Researcher: How does an antibody grip a surface where acidic side chains are mixed with a few basic and hydrophobic ones? That is the problem on UPF0125 protein Lsai_1036, from Legionellaceae.

The target sequence is: MIKVEVVYVPVTKAVVHRALDLKPGATVSDALHASEIYEIHPETRGYSVGIFSKQVSLAHVLKEGDRIEIYRPLILDPKESRRKKANVLSEKNKI

The starting Fv is: VH: EVQLVESGGGLVQPGGSLRLSCAASGFDFKYYIMNWVRQAPGKGLEWVGFIRDFQKDETTEYSTSVKGRFTISRDNSKNTLYLQMNSLRAEDTAVYYCARMTKEMGFNFWGQGTLVTVSS VL: DIQMTQSPSSLSASVGDRVTITCRASSSISSVHWYQQKPGKAPKLLIYDTSSLASGVPSRFSGSGSGTDYTLTISSLQPEDFATYYCQQNSSVPITFGQGTKLEIK

Computed backbone of the complex, before any changes:
């Protein structure tokens, strides 16, 4: 298993920060789906993503310790929503 | 648009077998936990079982009422969920729903259901 | 196994009323989901993760609770809210539903 993270800062909601355990050879796409980010934040479908400030494709193969960052498109919005602590998946949702 | 369409329901004798299918579209099927939920006429909802996504090796879980008699499988190349029902009993009479699940959102999409009647 | 018990099993209310349905788990769980089902139709997700509204669900619906005690509230009942309501847990396998609450409008 490799340990990776998915991070997304939405405009109007709490920061999403998900820690994941994935099989070796898992891609960015696999991590995004495992994080459930597309369900919780549907706007993220089609956003670009990066690892340590470098943009990567959805097919990019992950390594231990990778942090996947989902980038909001640049827009002229002078106000940002309040941030909250990142959500952590609990063991109580083991399904 | 997410769609789930069940088929294969019908009339079957006690002790018989039946296979249900659920055709999925509008989402990347292999990534989702897929469930069967049933509802006997005039009764509440009862979870039958699920099959996990490919990242969890498509392992299955069942309610105690069906374990050993029912088998859930999936074919990700056909976006199809299956329920093989063996040793059917009168109490298995129900509408069977296919439902997509995520851990955080529960059953966020449901099919229309297919009726299974187990009767002599 | 975690048993989910809803109260009341049925109730009648008038348009405009505030309605509260409760759901109690037999042991502590992390969250519940709520579904609405109209006759002859599949269930529809209303509330997930205790308090989050599903897409397209009117703001008169709200959810709350923790541990073993959870509630669904309709702040101003509308005629289209006539339905049966179910709570559901997926904190542990087997996944279980409450027995349902039938809401009738006077």
């Amino acid at each position: 298993m490799i340990k990776v993270e998915v991070v997304y800062v939405p405009v109007t909601k709490a920061v999403v920060h998900r820690a994941l355990d994935l099989k070796p050879g898992a891609t960015v796409s696999d991590a995004l789906h495992a994080s459930e980010i597309y369900e919780i934040h549907p706007e993220t479908r089609g956003y670009s993503v990066g690892i340590f400030s470098k943009q990567v494709s959805l097919a990019h193969v992950l390594k231990e310790g990778d942090r996947i960052e989902i980038y909001r498109p640049l827009i002229l919005d002078p106000k940002e929503s309040r941030r909250k602590k990142a959500n952590v998946l609990s063991e109580k949702n083991k399904i | 648009e997410v769609q789930l369409v069940e088929s294969g329901g019908g009339l079957v004798q006690p002790g018989g077998s039946l296979r249900l299918s659920c055709a999925a579209s509008g989402f990347d099927f292999k990534y989702y936990i897929m469930n069967w939920v049933r509802q006997a006429p005039g009764k509440g909802l009862e979870w039958v079982g699920f099959i996990r996504d490919f990242q969890k090796d498509e392992t299955t879980e069942y309610s105690t009422s069906v374990k050993g008699r029912f088998t859930i499988s999936r074919d990700n190349s056909k976006n199809t969920l299956y329920l093989q029902m063996n040793s059917l009993r009168a109490e298995d009479t129900a509408v069977y729903y296919c439902a997509r699940m995520t851990k955080e959102m529960g059953f966020n999409f449901w099919g229309q259901g297919t009726l299974v009647t187990v009767s002599s | 196994d975690i048993q989910m018990t809803q109260s009341p099993s049925s109730l009648s209310a008038s348009v405009g009323d505030r309605v509260t349905i409760t759901c109690r788990a037999s042991s502590s769980i992390s969250s519940v989901h709520w579904y609405q089902q109209k006759p002859g139709k599949a269930p529809k997700l209303l509330i997930y993760d205790t308090s989050s509204l599903a897409s397209g669900v009117p703001s008169r619906f709200s959810g709350s609770g923790s541990g073993t005690d959870y509630t669904l509230t309709i702040s101003s009942l509308q005629p289209e809210d006539f339905a049966t309501y179910y709570c559901q847990q997926n904190s542990s396998v087997p996944i279980t539903f409450g027995q349902g609450t039938k809401l009738e409008i006077k």

Modeller: The structures here are predictions, and every binding verdict is computed from their interfaces rather than measured. Numbering runs sequentially along each chain, with HC for heavy and LC for light.

At the start, HC Y31 and Q55 meet the target's helical D30, and HC D57 pairs with target K23. HC Y32, R100 and N108 converge on target E39, while the middle of CDR-H3 lies against target E36 and I40.

Researcher: The first round is HC E104Q, in CDR-H3. What happens?

Modeller: The mutant is expected to be a stronger binder and becomes the running best. The salt bridge to target R18 turns into a hydrogen bond, and the backbone bond to target E36 survives, though packing there is lost. HC M105 and LC Y48 now reach target I40. Shedding a negative charge beside E36 may outweigh the lost ion pair.

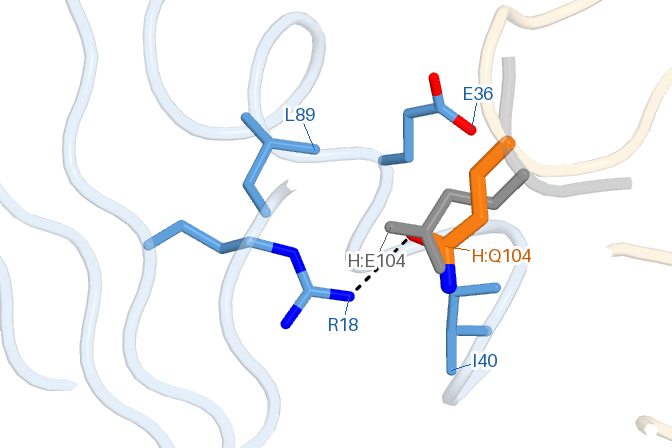
HC E104Q with target R18, E36 and I40, showing the old side chain in gray, the new in orange and target residues in blue. In every panel, a dashed line is a polar contact in that particular model; the text follows the consensus of the predictions, so the two can differ.

Researcher: With HC Q104 carried forward, what about HC Y31L in CDR-H1?

Modeller: It is predicted to be severely damaging. Tyrosine hydrogen-bonds to target S29 and D30 and rests against D30 and H33. With leucine, no reliable binding arrangement emerges, plausibly because it offers neither a hydroxyl nor a flat ring.

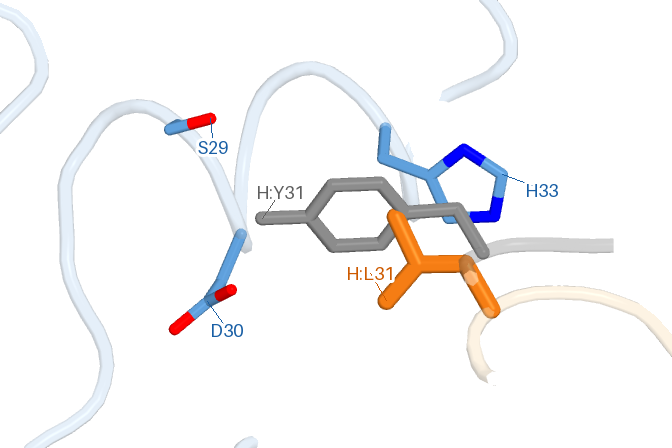
HC Y31L with target S29, D30 and H33.

Researcher: And LC Y48I, in the framework?

Modeller: Expect a much weaker binder. The tyrosine touches target I40, whereas the isoleucine variant cannot be placed with confidence. That contact alone hardly explains the drop; the ring may also support CDR-H3.

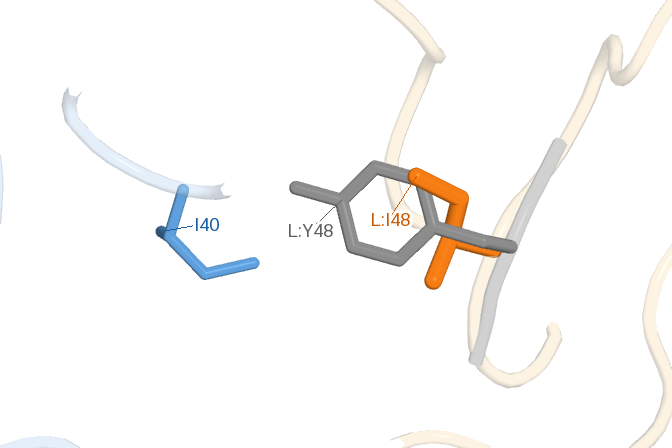
LC Y48I laid onto the earlier design's pose, with target I40.

Researcher: How does HC Q55W fare in CDR-H2?

Modeller: This mutation is predicted to be highly damaging. Glutamine lies against target D30 and hydrogen-bonds to its backbone. Tryptophan leaves the docking uncertain, perhaps because its rigid bulk cannot reproduce that polar fit.

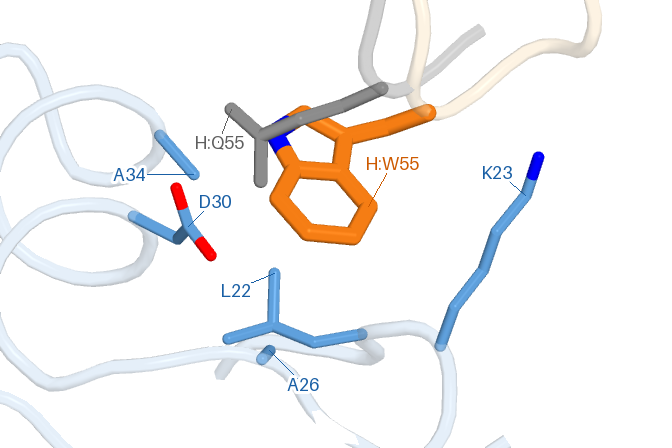
HC Q55W with target L22, K23, D30 and A34.

Researcher: What does HC Y32R do in CDR-H1?

Modeller: It is expected to give a far weaker binder. Tyrosine both hydrogen-bonds to and leans on target E39. Arginine makes a salt bridge there and bonds to the target H33 backbone, and HC D28 also gains contact with H33. However, HC Y31 loses its bond to target S29, and HC N108 its bond to E39. The new ion pair seems to come at the expense of the surrounding network.

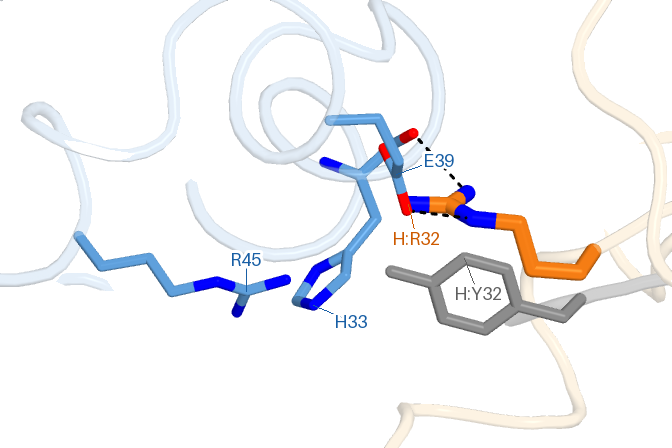
HC Y32R with target H33, E39 and R45.

Researcher: What about LC S31I in CDR-L1?

Modeller: It is predicted to be tolerated, with no gain, so serine stays. Serine has no consistent target contact, and isoleucine only grazes target N93, while LC Y48 slips off target I40. There seems to be little here for a hydrophobic group to cover.

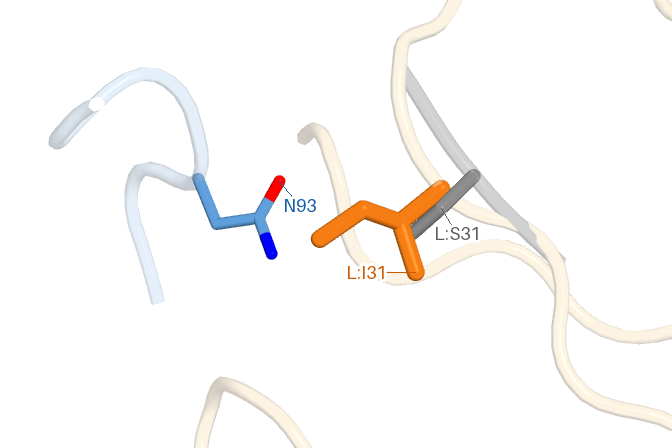
LC S31I with target N93.

Researcher: And LC V93E in CDR-L3?

Modeller: Predicted binding is essentially unchanged, and valine stays. It sits against the target's terminal I95, which glutamate only brushes, while HC T102 gains contact with target E39. The terminal contact probably contributes little.

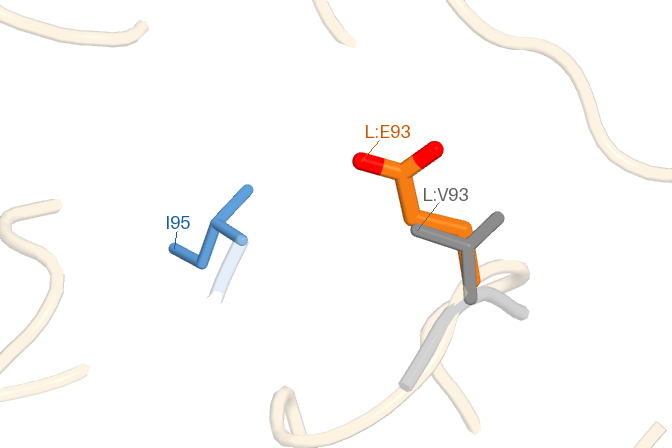
LC V93E with target I95.

Researcher: What comes of HC M105F in CDR-H3?

Modeller: A weaker binder is expected. Methionine nestles against target E39 and I40, and phenylalanine reaches E36 too. But HC Q104 loses its bond to target R18, HC Y32 its packing with E39, and LC Y48 its touch on I40. The ring may displace neighbours that a flexible chain accommodates.

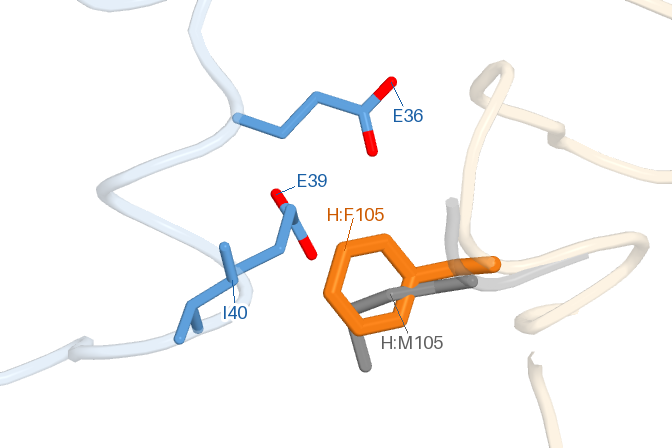
HC M105F with target E36, E39 and I40.

Researcher: In the same loop, HC R100F?

Modeller: The prediction is that it is severely damaging. Arginine forms a salt bridge with target E39, and phenylalanine yields no dependable model of the complex. An uncharged ring would leave that carboxylate without its positive partner.

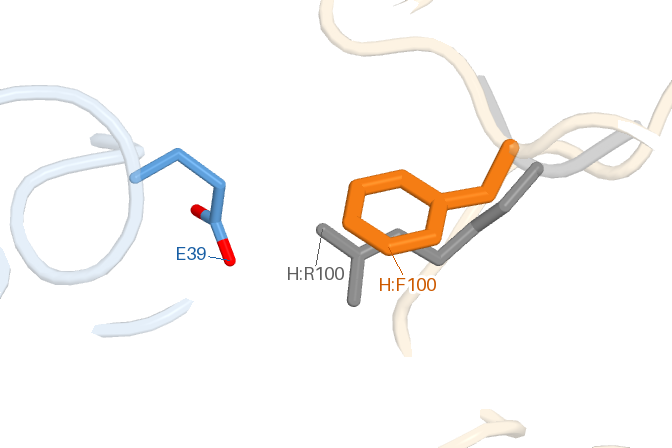
HC R100F with target E39.

Researcher: How about LC S30K in CDR-L1?

Modeller: That is predicted to be tolerated, leaving the running best as it is. Serine hydrogen-bonds to target N93, while lysine finds no lasting partner, so the bond looks dispensable.

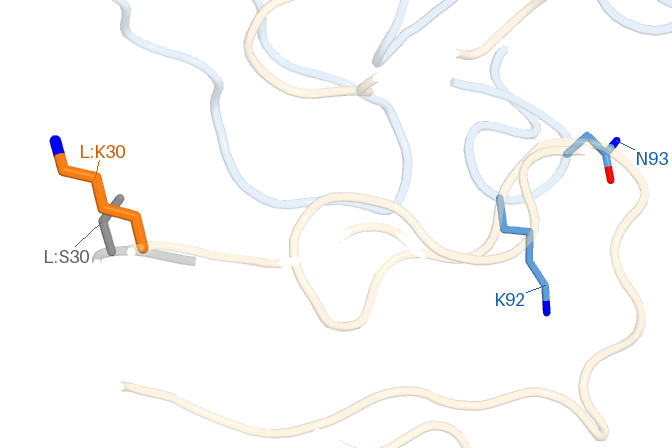
LC S30K with target K92 and N93.

Researcher: What does HC M105N give?

Modeller: It is expected to be a weaker binder. Asparagine hydrogen-bonds to target E39 but gives up methionine's packing with E39 and I40. HC T102 shifts its packing from target E36 to E39, and the HC Q104 bond to target R18 and HC Y32 packing with E39 disappear again. Together with phenylalanine, this suggests the position needs both hydrophobicity and flexibility.

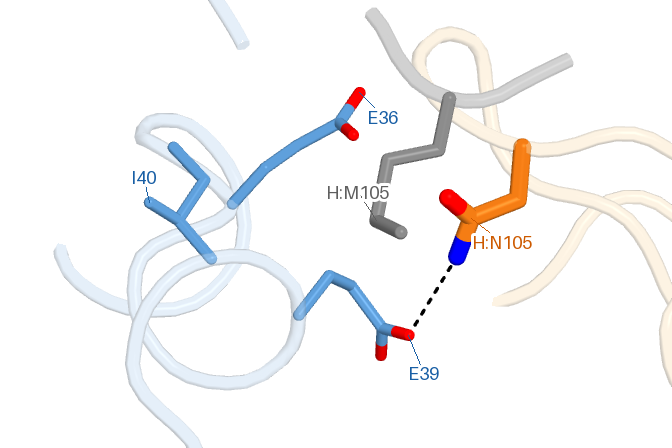
HC M105N with target E36, E39 and I40.

Researcher: And HC Q55F?

Modeller: It is predicted to be damaging, though less so than tryptophan. The ring spreads across target L22, D30, H33 and A34, and HC F54 also reaches D30, but the hydrogen bond to the D30 backbone is gone. A wider footprint apparently cannot replace a well-placed amide.

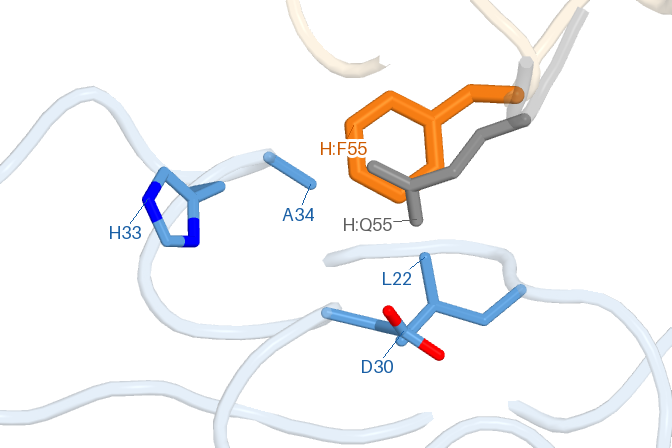
HC Q55F with target L22, D30, H33 and A34.

Researcher: What about HC F50H in CDR-H2?

Modeller: The expected effect is neutral, so phenylalanine remains. Histidine drops its contact with target I95, and HC M105 and LC Y48 lose target I40. The contacts do not explain why these losses cost so little.

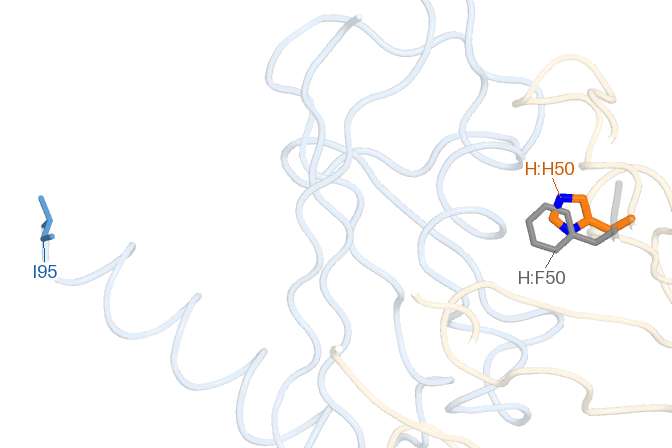
HC F50H with target I95.

Researcher: How does LC S30T compare?

Modeller: It is predicted to be tolerated, and serine stays. Threonine retains a hydroxyl yet, like lysine, loses the bond to target N93, further suggesting that little depends on it.

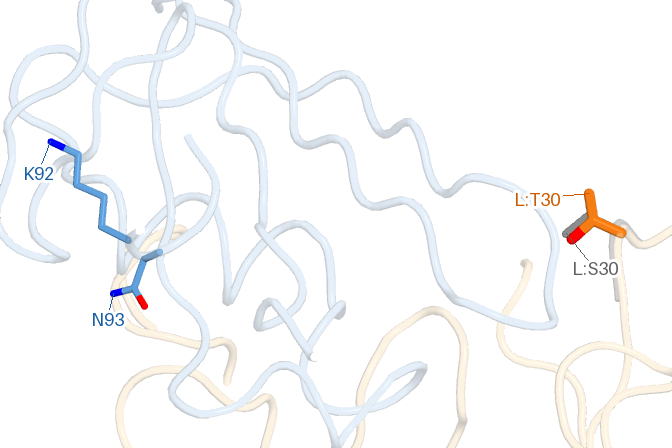
LC S30T with target K92 and N93.

Researcher: What happens with HC T102V in CDR-H3?

Modeller: This mutation is predicted to be advantageous and joins HC Q104 in the running best. Threonine hydrogen-bonds to and touches target E36. Valine, similar in shape, gives up the bond but fits against both E36 and E39. HC K103 gains packing with E36, while LC Y48 loses target I40. Glutamates have nonpolar stems, and covering these may be worth more than the hydroxyl's bond.

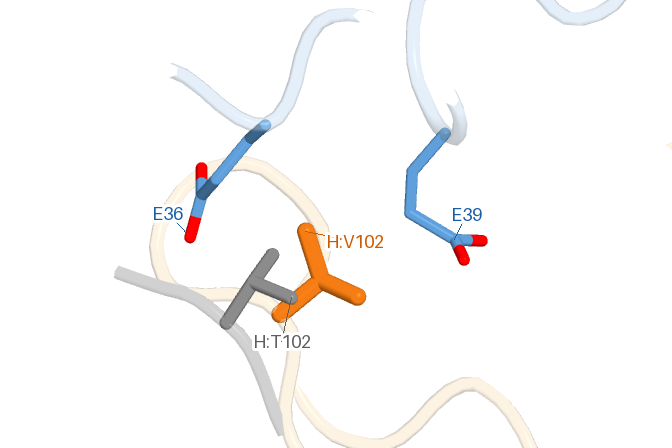
HC T102V with target E36 and E39.

Researcher: On that background, HC D57P in CDR-H2?

Modeller: A much weaker binder is expected. Aspartate forms a salt bridge with target K23, which proline scarcely reaches, and HC Q55 loses its bond to the target D30 backbone. Proline removes the charge and may also bend the loop; this round cannot separate the two effects.

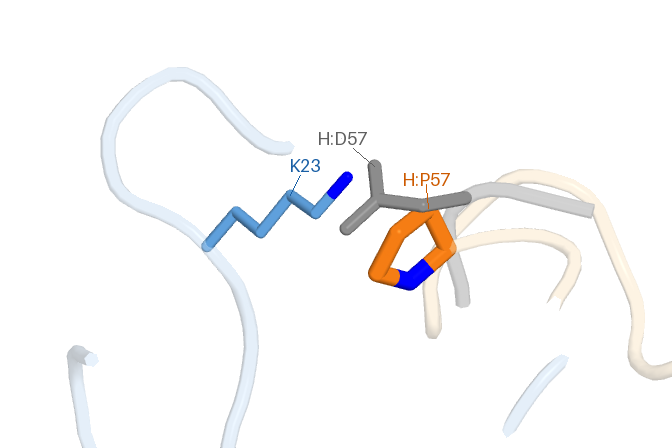
HC D57P with target K23.

Researcher: And LC D49Q in CDR-L2?

Modeller: It is predicted to be tolerated without benefit, so aspartate stays. Neither residue holds a persistent target contact. HC Q104 gains hydrogen bonds to target E36 and the S35 backbone, but these bring no clear predicted gain.

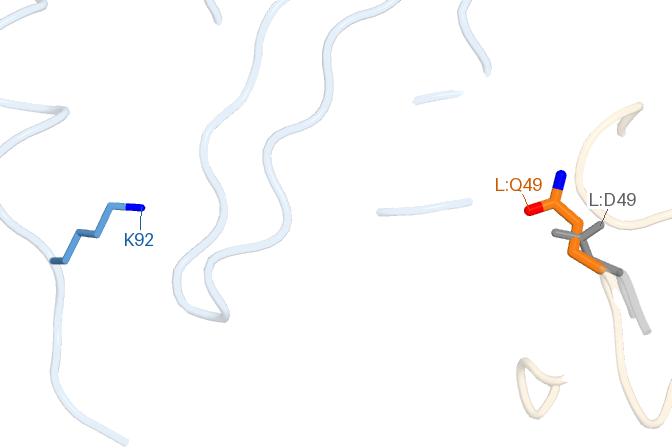
LC D49Q with target K92.

Researcher: What does HC Y32E do?

Modeller: It is predicted to be severely damaging. Tyrosine's hydrogen bond and packing with target E39 give way to a complex with no trustworthy placement. Glutamate probably repels E39, but since arginine also fares badly, the phenol ring itself seems to matter.

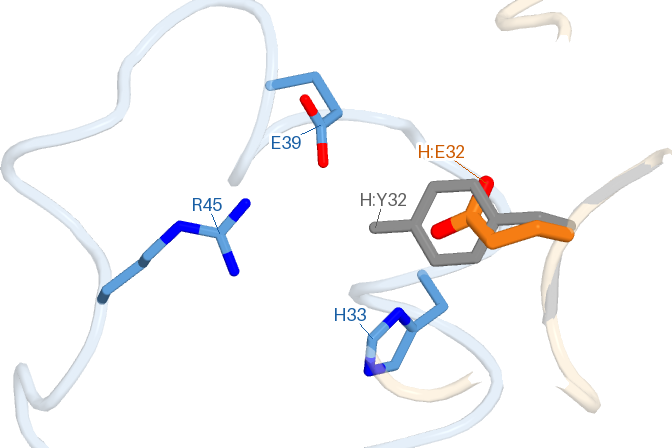
HC Y32E laid onto the earlier design's pose, with target H33, E39 and R45.

Researcher: Which design is best overall?

Modeller: HC E104Q+T102V, which is expected to be a far stronger binder than the start, with moderate confidence in the modelled interface. In it, HC K103 also pairs with target E91, while HC Q104 no longer shows its bond to target R18.

Its sequence is: VH: EVQLVESGGGLVQPGGSLRLSCAASGFDFKYYIMNWVRQAPGKGLEWVGFIRDFQKDETTEYSTSVKGRFTISRDNSKNTLYLQMNSLRAEDTAVYYCARMVKQMGFNFWGQGTLVTVSS VL: DIQMTQSPSSLSASVGDRVTITCRASSSISSVHWYQQKPGKAPKLLIYDTSSLASGVPSRFSGSGSGTDYTLTISSLQPEDFATYYCQQNSSVPITFGQGTKLEIK

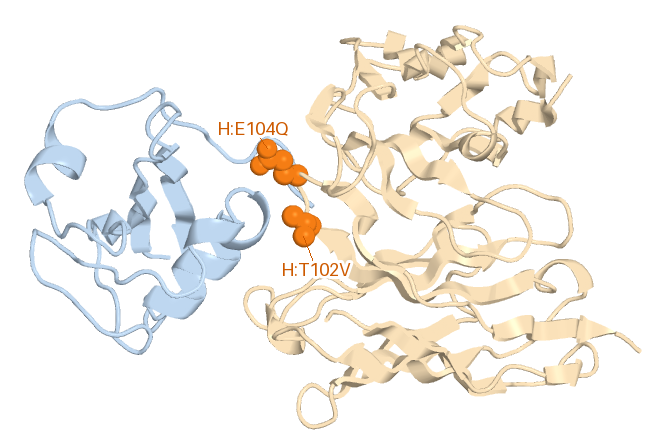
The whole final complex, with the target pale blue, the binder pale orange and the side chains that differ from the start as orange spheres.

Researcher: So what does this target want from a binder?

Modeller: The predictions favor an interface carried by the heavy chain. Around target S29, D30 and H33, they favor tyrosine at HC 31 and a slender amide at HC 55, with aspartate at HC 57 for target K23. Target E39 is best met by arginine at HC 100 and tyrosine at HC 32.

Along target E36, E39 and I40, they favor a small hydrophobe at HC 102, neutral glutamine at HC 104 and flexible methionine at HC 105. Tyrosine is also worth keeping at LC 48, whereas the substitutions tried near the target's tail make little difference.

They argue against aromatic rings at HC 55, 100 or 105, a short polar residue at HC 105, proline at HC 57, either charge at HC 32, and an acid at HC 104.